# Redesigning a nanobody against human eIF4A-III

The target is the helicase ATP-binding domain of human eukaryotic initiation factor 4A-III.

Target sequence: IKQIIKGRDVIAQSQSGTGKTATFSISVLQCLDIQVRETQALILAPTRELAVQIQKGLLALGDYMNVQCHACIGGTNVGEDIRKLDYGQHVVAGTPGRVFDMIRRRSLRTRAIKMLVLDEADEMLNKGFKEQIYDVYRYLPPATQVVLISATLPHEILEMTNKFMTDPIRI

Starting nanobody binder, numbered sequentially along its chain: EVQLVESGGGLVQPGRSLTLSCAASGFTFSDYIMGWYRQAPGKQRELVAAILEESILYADSVKGRFTISRDNAKNSIYLQMNSLRPEDTALYYCAAATEDENFRRYWGQGTQVTVSS

Predicted structure:
């Protein structure tokens, strides 16, 4: 679960609290071109709290790299999301619904995205985010690397991996 | 108590190589992100390289010239610095961070690297 290889799609089956956020955060930061202030990595999470935790961790880990990272979450002022995205963010973390809303509004531009991370994917499906995840995926460049992290791999998750991924590494 | 002790700094000519070492104690070494940072006079501290297990991150300015490695048996990380330039002159710090503490960094005291003719 700690070997996210550049350019390869990854399925990581892992229990929470085992350092997986740190591992994918390093991989996210590794793929960025800091001089390009456009979204290059997108992270979807099932809850506002997890998305904010991911955003804070990326900012803390990347503090000495001038990384811009914004959390697009539901239940907050859309104007802040729009302002932050207009400024330019290297990484966006968020819940599927708000992230898709920002894509539809053309505030979150997807043209430079290199990596999509689906964190706690089974929980996102349990919360009813399937359609929003598919909607988000459809706007991403074809070469986007997909990393899926999930505690369980029910049939619906495996269907998603078949649709989103090519020859994934399972870890 | 977390302790990080850097060594290996010095004065070197441009184009030469230098290896920095950092010995760590007081925590479960394998659980921490270990890294090298540097701060030149009058500039803000910046990331040079970080490592967690086999995942490695380099600053763009050092890619291809610097290599970070870790030795879990010795609780140590290293920074091999090749093709040194005057711009690499800085105080180099070892740091440790973990997600469980929201990536709060523990810092060493630093070792000076000066690249000059």
């Amino acid at each position: 679960i700690k070997q996210i290889i550049k350019g390869r799609d990854v399925i990581a089956q892992s229990q929470s609290g085992t350092g997986k956020t740190a591992t994918f955060s390093i991989s996210v930061l590794q793929c960025l071109d800091i001089q390009v202030r456009e979204t290059q990595a997108l992270i979807l999470a099932p809850t506002r709290e997890l998305a904010v935790q991911i955003q804070k961790g990326l900012l803390a880990l990347g503090d000495y790299m001038n990384v811009q990272c914004h959390a697009c979450i539901g239940g907050t002022n859309v104007g802040e999301d729009i302002r932050k995205l207009d400024y330019g963010q290297h990484v966006v973390a968020g819940t599927p619904g708000r992230v898709f809303d920002m894509i539809r509004r053309r505030s979150l531009r997807t043209r430079a995205i290199k990596m999509l991370v689906l964190d706690e994917a089974d929980e996102m499906l349990n919360k009813g985010f399937k359609e929003q995840i598919y909607d988000v995926y459809r706007y991403l460049p074809p070469a986007t690397q997909v990393v899926l992290i999930s505690a369980t791999l029910p049939h619906e998750i495996l269907e998603m991996t078949n649709k989103f991924m090519t020859d994934p590494i399972r870890i | 108590e977390v302790q990080l002790v850097e060594s290996g700094g010095g004065l070197v000519q441009p184009g030469r190589s230098l290896t920095l070492s950092c010995a760590a104690s007081g925590f479960t070494f394998s659980d921490y992100i270990m890294g090298w940072y540097r701060q030149a006079p009058g500039k803000q501290r910046e990331l040079v390289a970080a490592i967690l297990e086999e995942s490695i991150l380099y600053a763009d300015s050092v890619k291809g010239r610097f290599t970070i490695s870790r030795d879990n048996a010795k609780n140590s990380i290293y920074l091999q610095m090749n093709s040194l330039r005057p711009e690499d002159t800085a105080l180099y710090y070892c740091a440790a961070a973990t997600e469980d503490e929201n990536f709060r960094r523990y810092w060493g005291q630093g070792t000076q690297v000066t690249v000059s003719s």

All structures and binding outcomes here are predictions from modeled interfaces, not measurements.

## Step 1

What does p.Ile56Thr + p.Asn102Asp + p.Arg105His do to the starting binder, the first baseline? Its Ile56 and Asn102 only graze the target, while its Arg105 hydrogen-bonds to the backbone of target Ala60 and Leu61 and rests against target Tyr64.

Result: Predicted binding is greatly reduced, and the baseline stays. Binder Thr56 gains a backbone hydrogen bond to target Gln30, but the histidine scarcely reaches target Ala60, and binder Leu47 loses its backbone bond with target Tyr64. A looser hold around that tyrosine may be responsible.

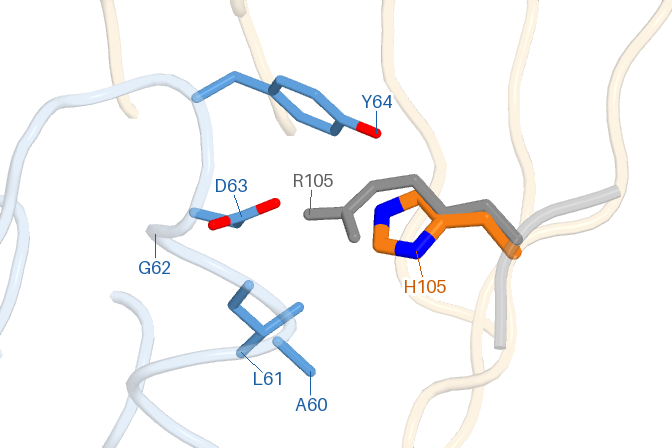
Binder p.Arg105His, with the old side chain gray, the new one orange, and target residues including Ala60, Leu61 and Tyr64 blue. Throughout, dashed lines are the polar contacts of just the one model drawn; the text goes by what most predictions agree on, which may be fewer bonds.

## Step 2

How does p.Asn102Asp + p.Arg105His fare with binder Ile56 left alone? The asparagine brushes target Ala60, and the arginine spans target Ala60, Leu61 and Tyr64.

Result: The pair is predicted to weaken binding and is dropped. The aspartate grazes target Lys56, and the histidine lies against target Ala60 without hydrogen bonding. Leaving that stretch of backbone without a partner may be the cost.

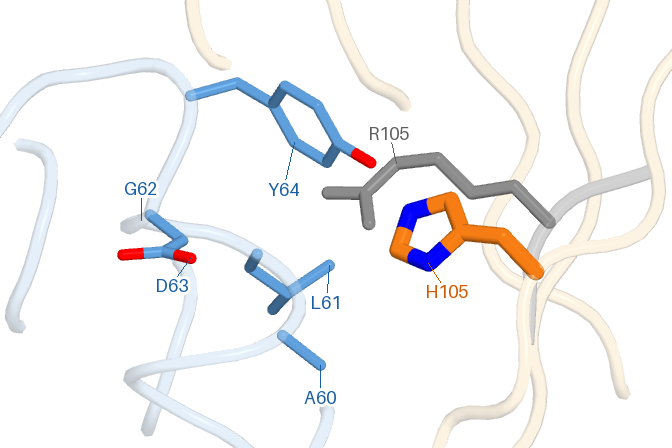
Binder p.Arg105His beside target Ala60, Leu61 and Tyr64.

## Step 3

What follows from p.Glu54Asn + p.Ser55Tyr + p.Leu57Phe in the binder's CDR2 loop? The glutamate hydrogen-bonds to target Gln3, the serine meets target Ile26, and the leucine sits against target Leu29, Gln30 and Met65.

Result: The calculation disfavors the set, so the baseline holds. The asparagine bonds to the backbone of target Ile1, the tyrosine spreads over target Gln3, Ile4, Thr23 and Ile26, and the phenylalanine keeps leucine's partners. However, binder Leu47 loses its bond with target Tyr64 and its contact with target Met65, suggesting that the bulky rings displace the framework.

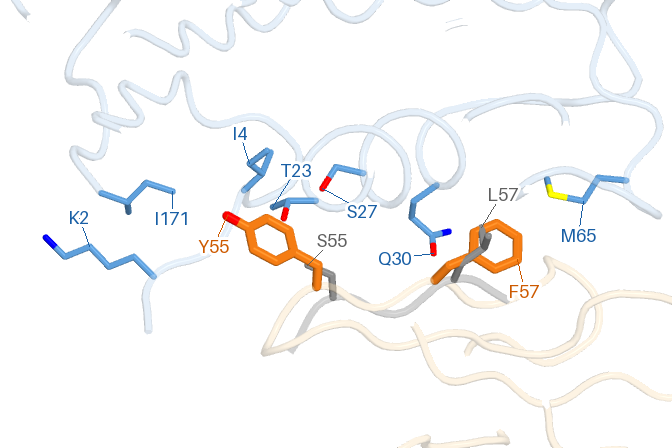
Binder p.Ser55Tyr + p.Leu57Phe with target Ile4, Thr23, Gln30 and Met65.

## Step 4

How does the binder respond to p.Glu53Asp + p.Glu54Thr + p.Ile56Thr? Its Glu53 and Ile56 make only glancing contacts, while its Glu54 hydrogen-bonds to target Gln3.

Result: Predicted binding is essentially unchanged, and the set is not kept. The new residues make little or no contact. Binder Ser55 and Tyr58 gain backbone hydrogen bonds, perhaps offsetting those lost by binder Leu47 and Glu99.

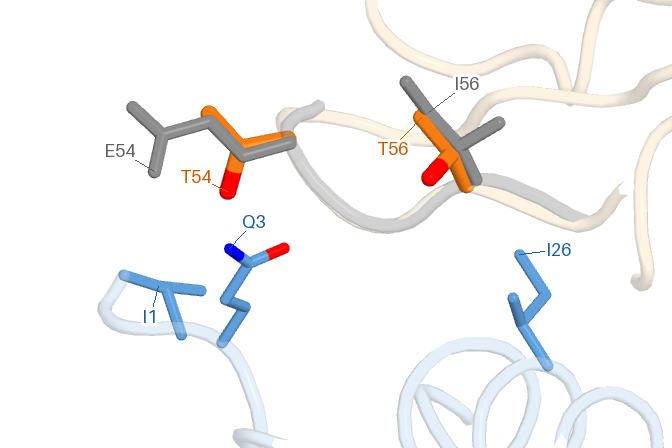
Binder p.Glu54Thr + p.Ile56Thr with target Ile1, Gln3 and Ile26.

## Step 5

What is the effect of p.Leu52Phe + p.Asn102Asp? Binder Leu52 lies against target Ala22 and Ile26, and binder Asn102 skims target Ala60.

Result: The pair is predicted to be tolerated, without displacing the baseline. The ring adds target Thr23 to leucine's contacts, while the aspartate stays peripheral. Hydrogen bonds lost by binder Glu54 and Glu99 may cancel the extra packing.

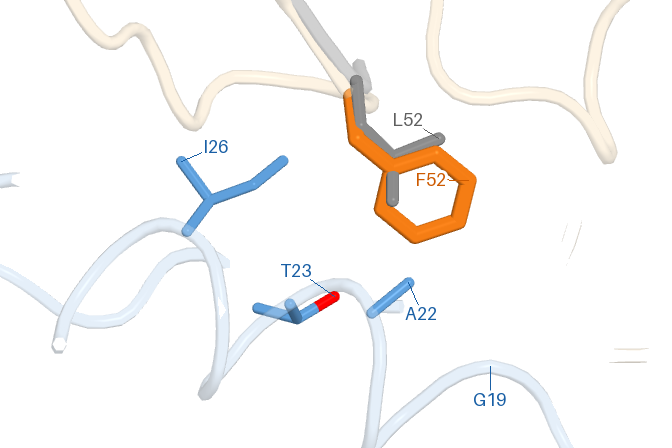
Binder p.Leu52Phe near target Ala22, Thr23 and Ile26.

## Step 6

What happens with p.Leu52Phe + p.Ser55Val + p.Arg105His? Binder Leu52 and Ser55 both touch target Ile26, while binder Arg105 engages target Ala60, Leu61 and Tyr64.

Result: This combination is predicted to strengthen binding greatly and becomes the baseline. The phenylalanine covers target Ala22 and Thr23, the valine meets target Ile1 and Ile26, and the histidine now hydrogen-bonds to the backbone of target Ala60. Valine plausibly suits its nonpolar neighbors better than serine does. It is the only replacement not seen earlier, but the three may depend on one another.

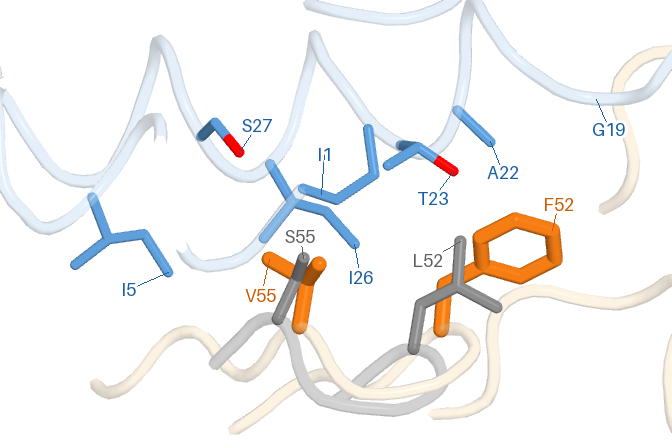
Binder p.Ser55Val + p.Leu52Phe with target Ile1, Ala22, Thr23 and Ile26.

## Step 7

What comes of enlarging two side chains through p.Val55Leu + p.Phe103Trp? Binder Val55 touches target Ile1 and Ile26, and Phe103, in the binder's CDR3 loop, contacts target Thr21, Ala22, Lys56, Gly57 and Ala60.

Result: The pair is expected to enhance affinity and is carried forward. Leucine reaches target Ile5, Thr23 and Ile26, and tryptophan keeps phenylalanine's partners. The larger ring may better fill the space over the target's small glycine and alanines, though neither replacement is tested alone.

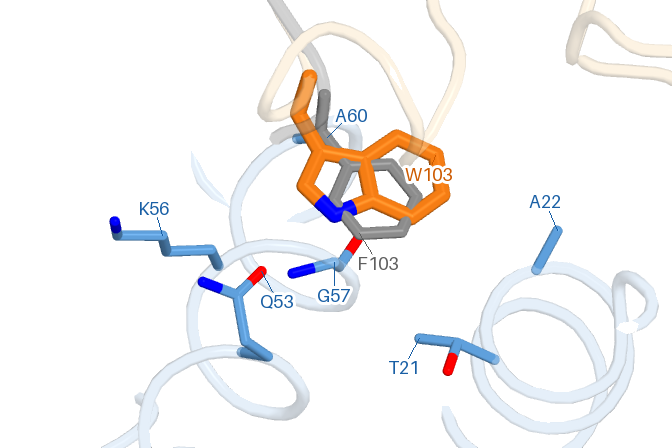
Binder p.Phe103Trp among target Thr21, Ala22, Lys56, Gly57 and Ala60.

## Step 8

How does p.Ile33Val + p.Phe52Ile + p.Ile56Leu + p.Leu57His compare? Binder Ile33 and Phe52 share target Ala22 and Ile26, the backbone of binder Ile56 bonds to target Gln30, and binder Leu57 contacts target Leu29, Gln30 and Met65.

Result: The set is predicted to be severely damaging and is discarded. No reliable bound arrangement emerges, so contacts cannot explain the loss. Trimming nonpolar side chains while placing polar histidine by a greasy patch is one possible cause.

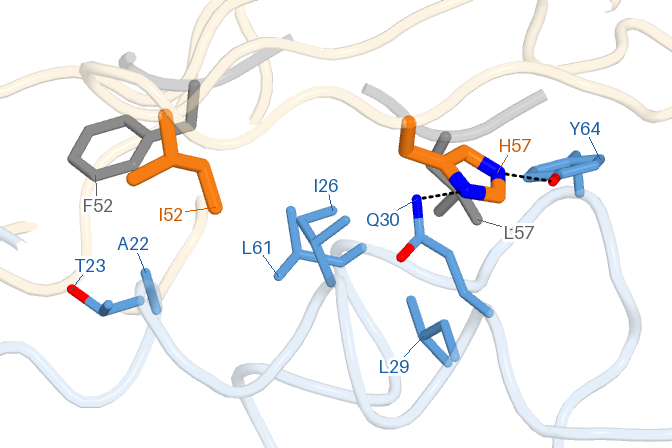
Binder p.Leu57His + p.Phe52Ile with target Ala22, Ile26, Leu29 and Gln30.

## Step 9

What does p.Glu54Thr + p.Leu55Val + p.Ile56Thr + p.Asn102Asp do? In that order, the old residues form a salt bridge with target Lys2, contact target Ile5, Thr23 and Ile26, bond to target Gln30, and graze target Gln53.

Result: Predicted binding stays about level, and the baseline remains. The valine keeps target Ile26, and the bond to target Gln30 survives. A new salt bridge from binder Asp102 to target Lys56 may compensate for the one lost.

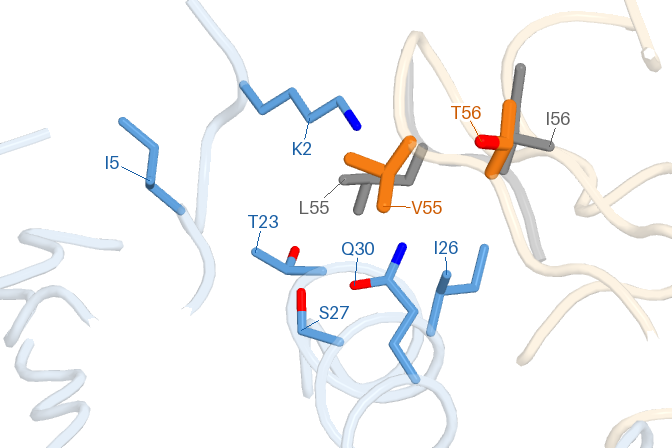
Binder p.Leu55Val + p.Ile56Thr near target Ile5, Thr23, Ile26 and Gln30.

## Step 10

Where does p.Glu53Asp + p.Leu55Val + p.Ala97Val + p.Asp100Gln lead? Binder Glu53 brushes target Thr23, binder Leu55 contacts target Ile5, Thr23 and Ile26, and the other two have no lasting target partner.

Result: Predicted binding is improved, making this the baseline. Binder Val55 meets target Gln3 and Ile26, while the other new residues touch little or nothing. Binder Trp103 gains a hydrogen bond to the backbone of target Gln53, and binder His105 reaches target Tyr64. The benefit may come indirectly from a resettled CDR3, with no single replacement clearly responsible.

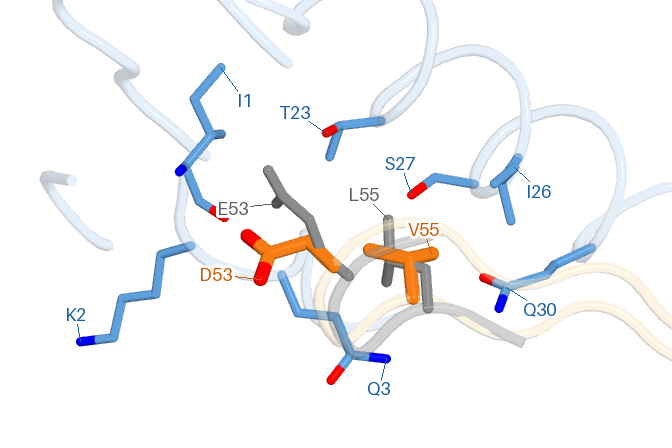
Binder p.Leu55Val + p.Glu53Asp with target Ile1, Gln3, Thr23 and Ile26.

## Step 11

What about p.Ser30Arg + p.Ile56Thr + p.Glu101Asp? Of these binder residues, only Ile56 has a steady contact, a backbone hydrogen bond to target Gln30.

Result: The calculation shows no clear preference, and the baseline stands. Threonine keeps the bond, which needs no particular side chain. The other two positions stay off the target, probably explaining the indifference.

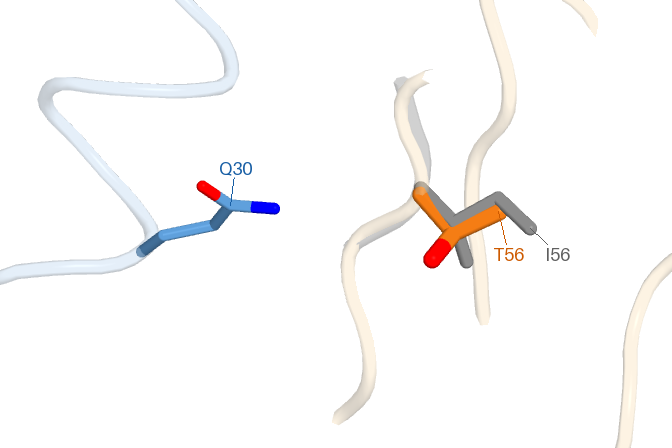
Binder p.Ile56Thr beside target Gln30.

## Step 12

How does p.Phe52Leu + p.Ile56Lys fare? Binder Phe52 rests on target Gly19 and Ala22, and binder Ile56 bonds to target Gln30.

Result: Expected affinity hardly moves, and neither replacement is kept. Leucine contacts target Ala22, Thr23 and Ile26, and lysine preserves the backbone bond. As in step 5, either leucine or phenylalanine appears able to cover this patch.

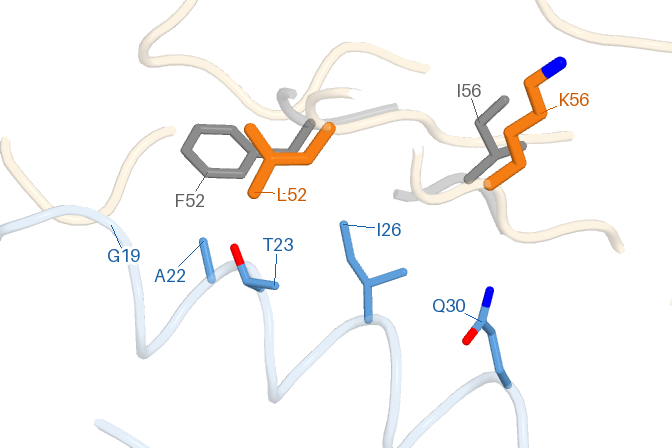
Binder p.Phe52Leu + p.Ile56Lys with target Gly19, Ala22, Ile26 and Gln30.

## Step 13

What results from p.Ile33Phe + p.Ala50Ile + p.Gln100Thr + p.His105Arg? Binder Ile33 and Ala50 share target Leu61, binder Gln100 skims target Gly17, and binder His105 engages target Ala60 and Tyr64.

Result: The set is expected to reduce affinity and is dropped. Phenylalanine and isoleucine both contact target Ile26 and Leu61, threonine has no steady partner, and arginine keeps the bond to target Ala60. As in step 3, binder Leu47 loses its bond with target Tyr64 and its contact with target Met65, so added bulk may be shifting the framework.

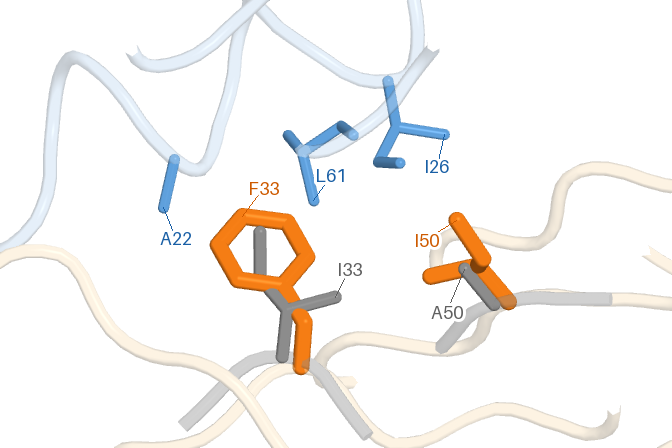
Binder p.Ile33Phe + p.Ala50Ile with target Ala22, Ile26 and Leu61.

## Step 14

What is the effect of p.Ser30Arg + p.Glu54Thr + p.Ile56Thr + p.Asn102Asp? Binder Ser30 lies off the interface, binder Glu54 and Asn102 graze target Gln3 and Gln53 respectively, and binder Ile56 bonds to target Gln30.

Result: The replacements are predicted to be tolerated but are not adopted. The aspartate gains a hydrogen bond to target Gln53 and a salt bridge with target Lys56, while the others behave as before. Such polar contacts may only repay the cost of shedding water.

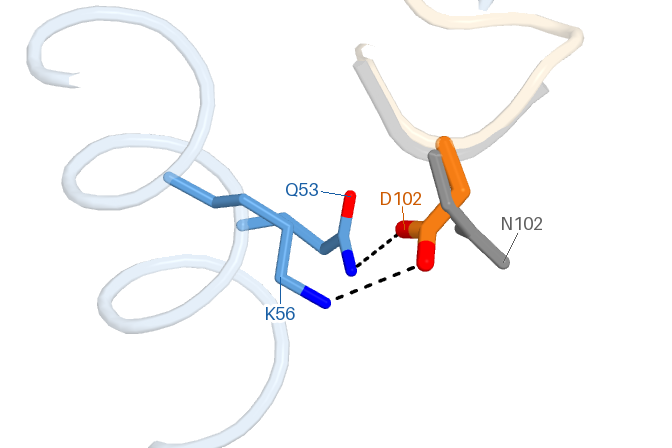
Binder p.Asn102Asp near target Gln53 and Lys56.

## Step 15

How does the binder take p.Ile56Gln + p.Glu99Asn? Its Ile56 bonds to target Gln30, and its Glu99 lightly touches target Thr21.

Result: Predicted binding is about the same, so the baseline continues. Glutamine retains the backbone bond and asparagine skims target Gly17, suggesting that neither original side chain contributes much here.

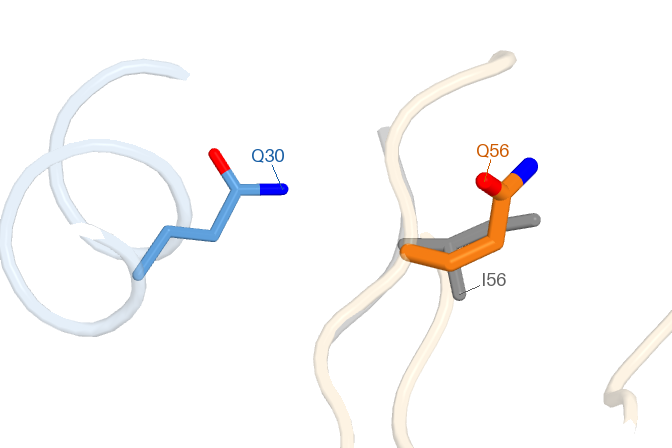
Binder p.Ile56Gln beside target Gln30.

## Step 16

What happens with p.Glu54His + p.Ile56Trp? Binder Glu54 just reaches target Gln3, and binder Ile56 bonds to target Gln30.

Result: The pair is neither favored nor disfavored by the calculation and is left out. Histidine settles against target Ile1, while even tryptophan simply keeps the backbone bond, probably because its side chain points away.

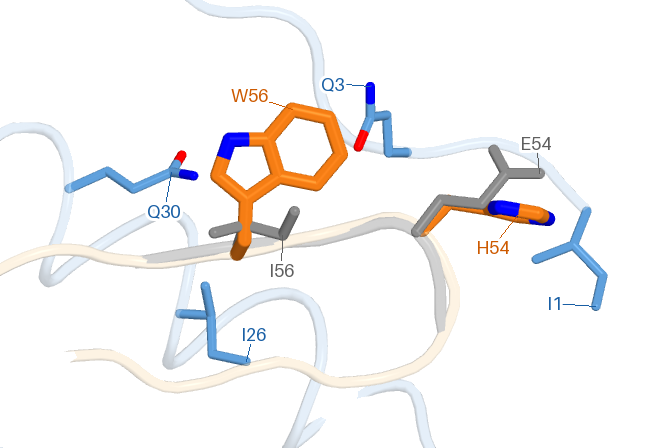
Binder p.Ile56Trp + p.Glu54His with target Ile1, Gln3, Ile26 and Gln30.

## Which design comes out best?

The step 10 design, which builds on steps 6 and 7, is predicted to bind far better than the start and has a confidently modeled interface. It carries p.Leu52Phe + p.Glu53Asp + p.Ser55Val + p.Ala97Val + p.Asp100Gln + p.Phe103Trp + p.Arg105His.

Final sequence: EVQLVESGGGLVQPGRSLTLSCAASGFTFSDYIMGWYRQAPGKQRELVAAIFDEVILYADSVKGRFTISRDNAKNSIYLQMNSLRPEDTALYYCAAVTEQENWRHYWGQGTQVTVSS

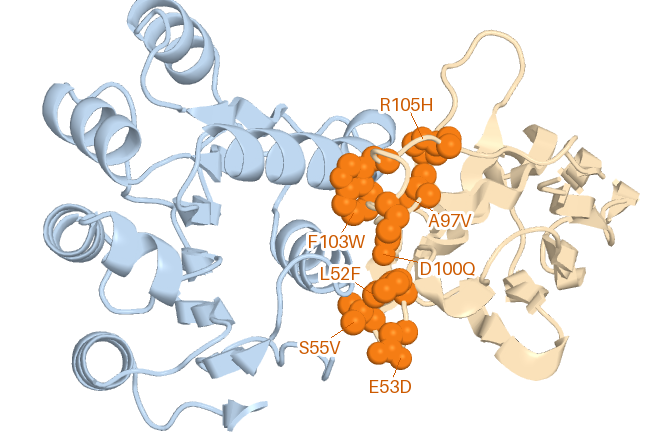
The final complex, with the target pale blue, the binder pale orange, and side chains that differ from the start as orange spheres.

## What does this target want from a binder?

The predictions favor closely fitted nonpolar side chains over target Ala22, Ile26, Leu29, Leu61 and Met65. On the binder, that means Ile33, a small Ala50, phenylalanine or leucine at 52, valine or leucine at 55, and Leu57.

In CDR3, the favored designs place a broad aromatic ring, binder Trp103, over target Gly57 and Ala60, and a hydrogen-bond donor at binder position 105 beside the backbone of target Ala60. Histidine fills that role only in some combinations. The binder's framework residues Tyr37, Arg45, Leu47 and Trp107 surround target Tyr64.

Binder position 56 bonds through its backbone and accepts varied side chains, and extra polar contacts from binder position 102 bring no clear predicted gain. The calculations disfavor combinations that add bulk at binder positions 33 and 50, put aromatic rings at both 55 and 57, or trim 33 and 52 while making 57 polar.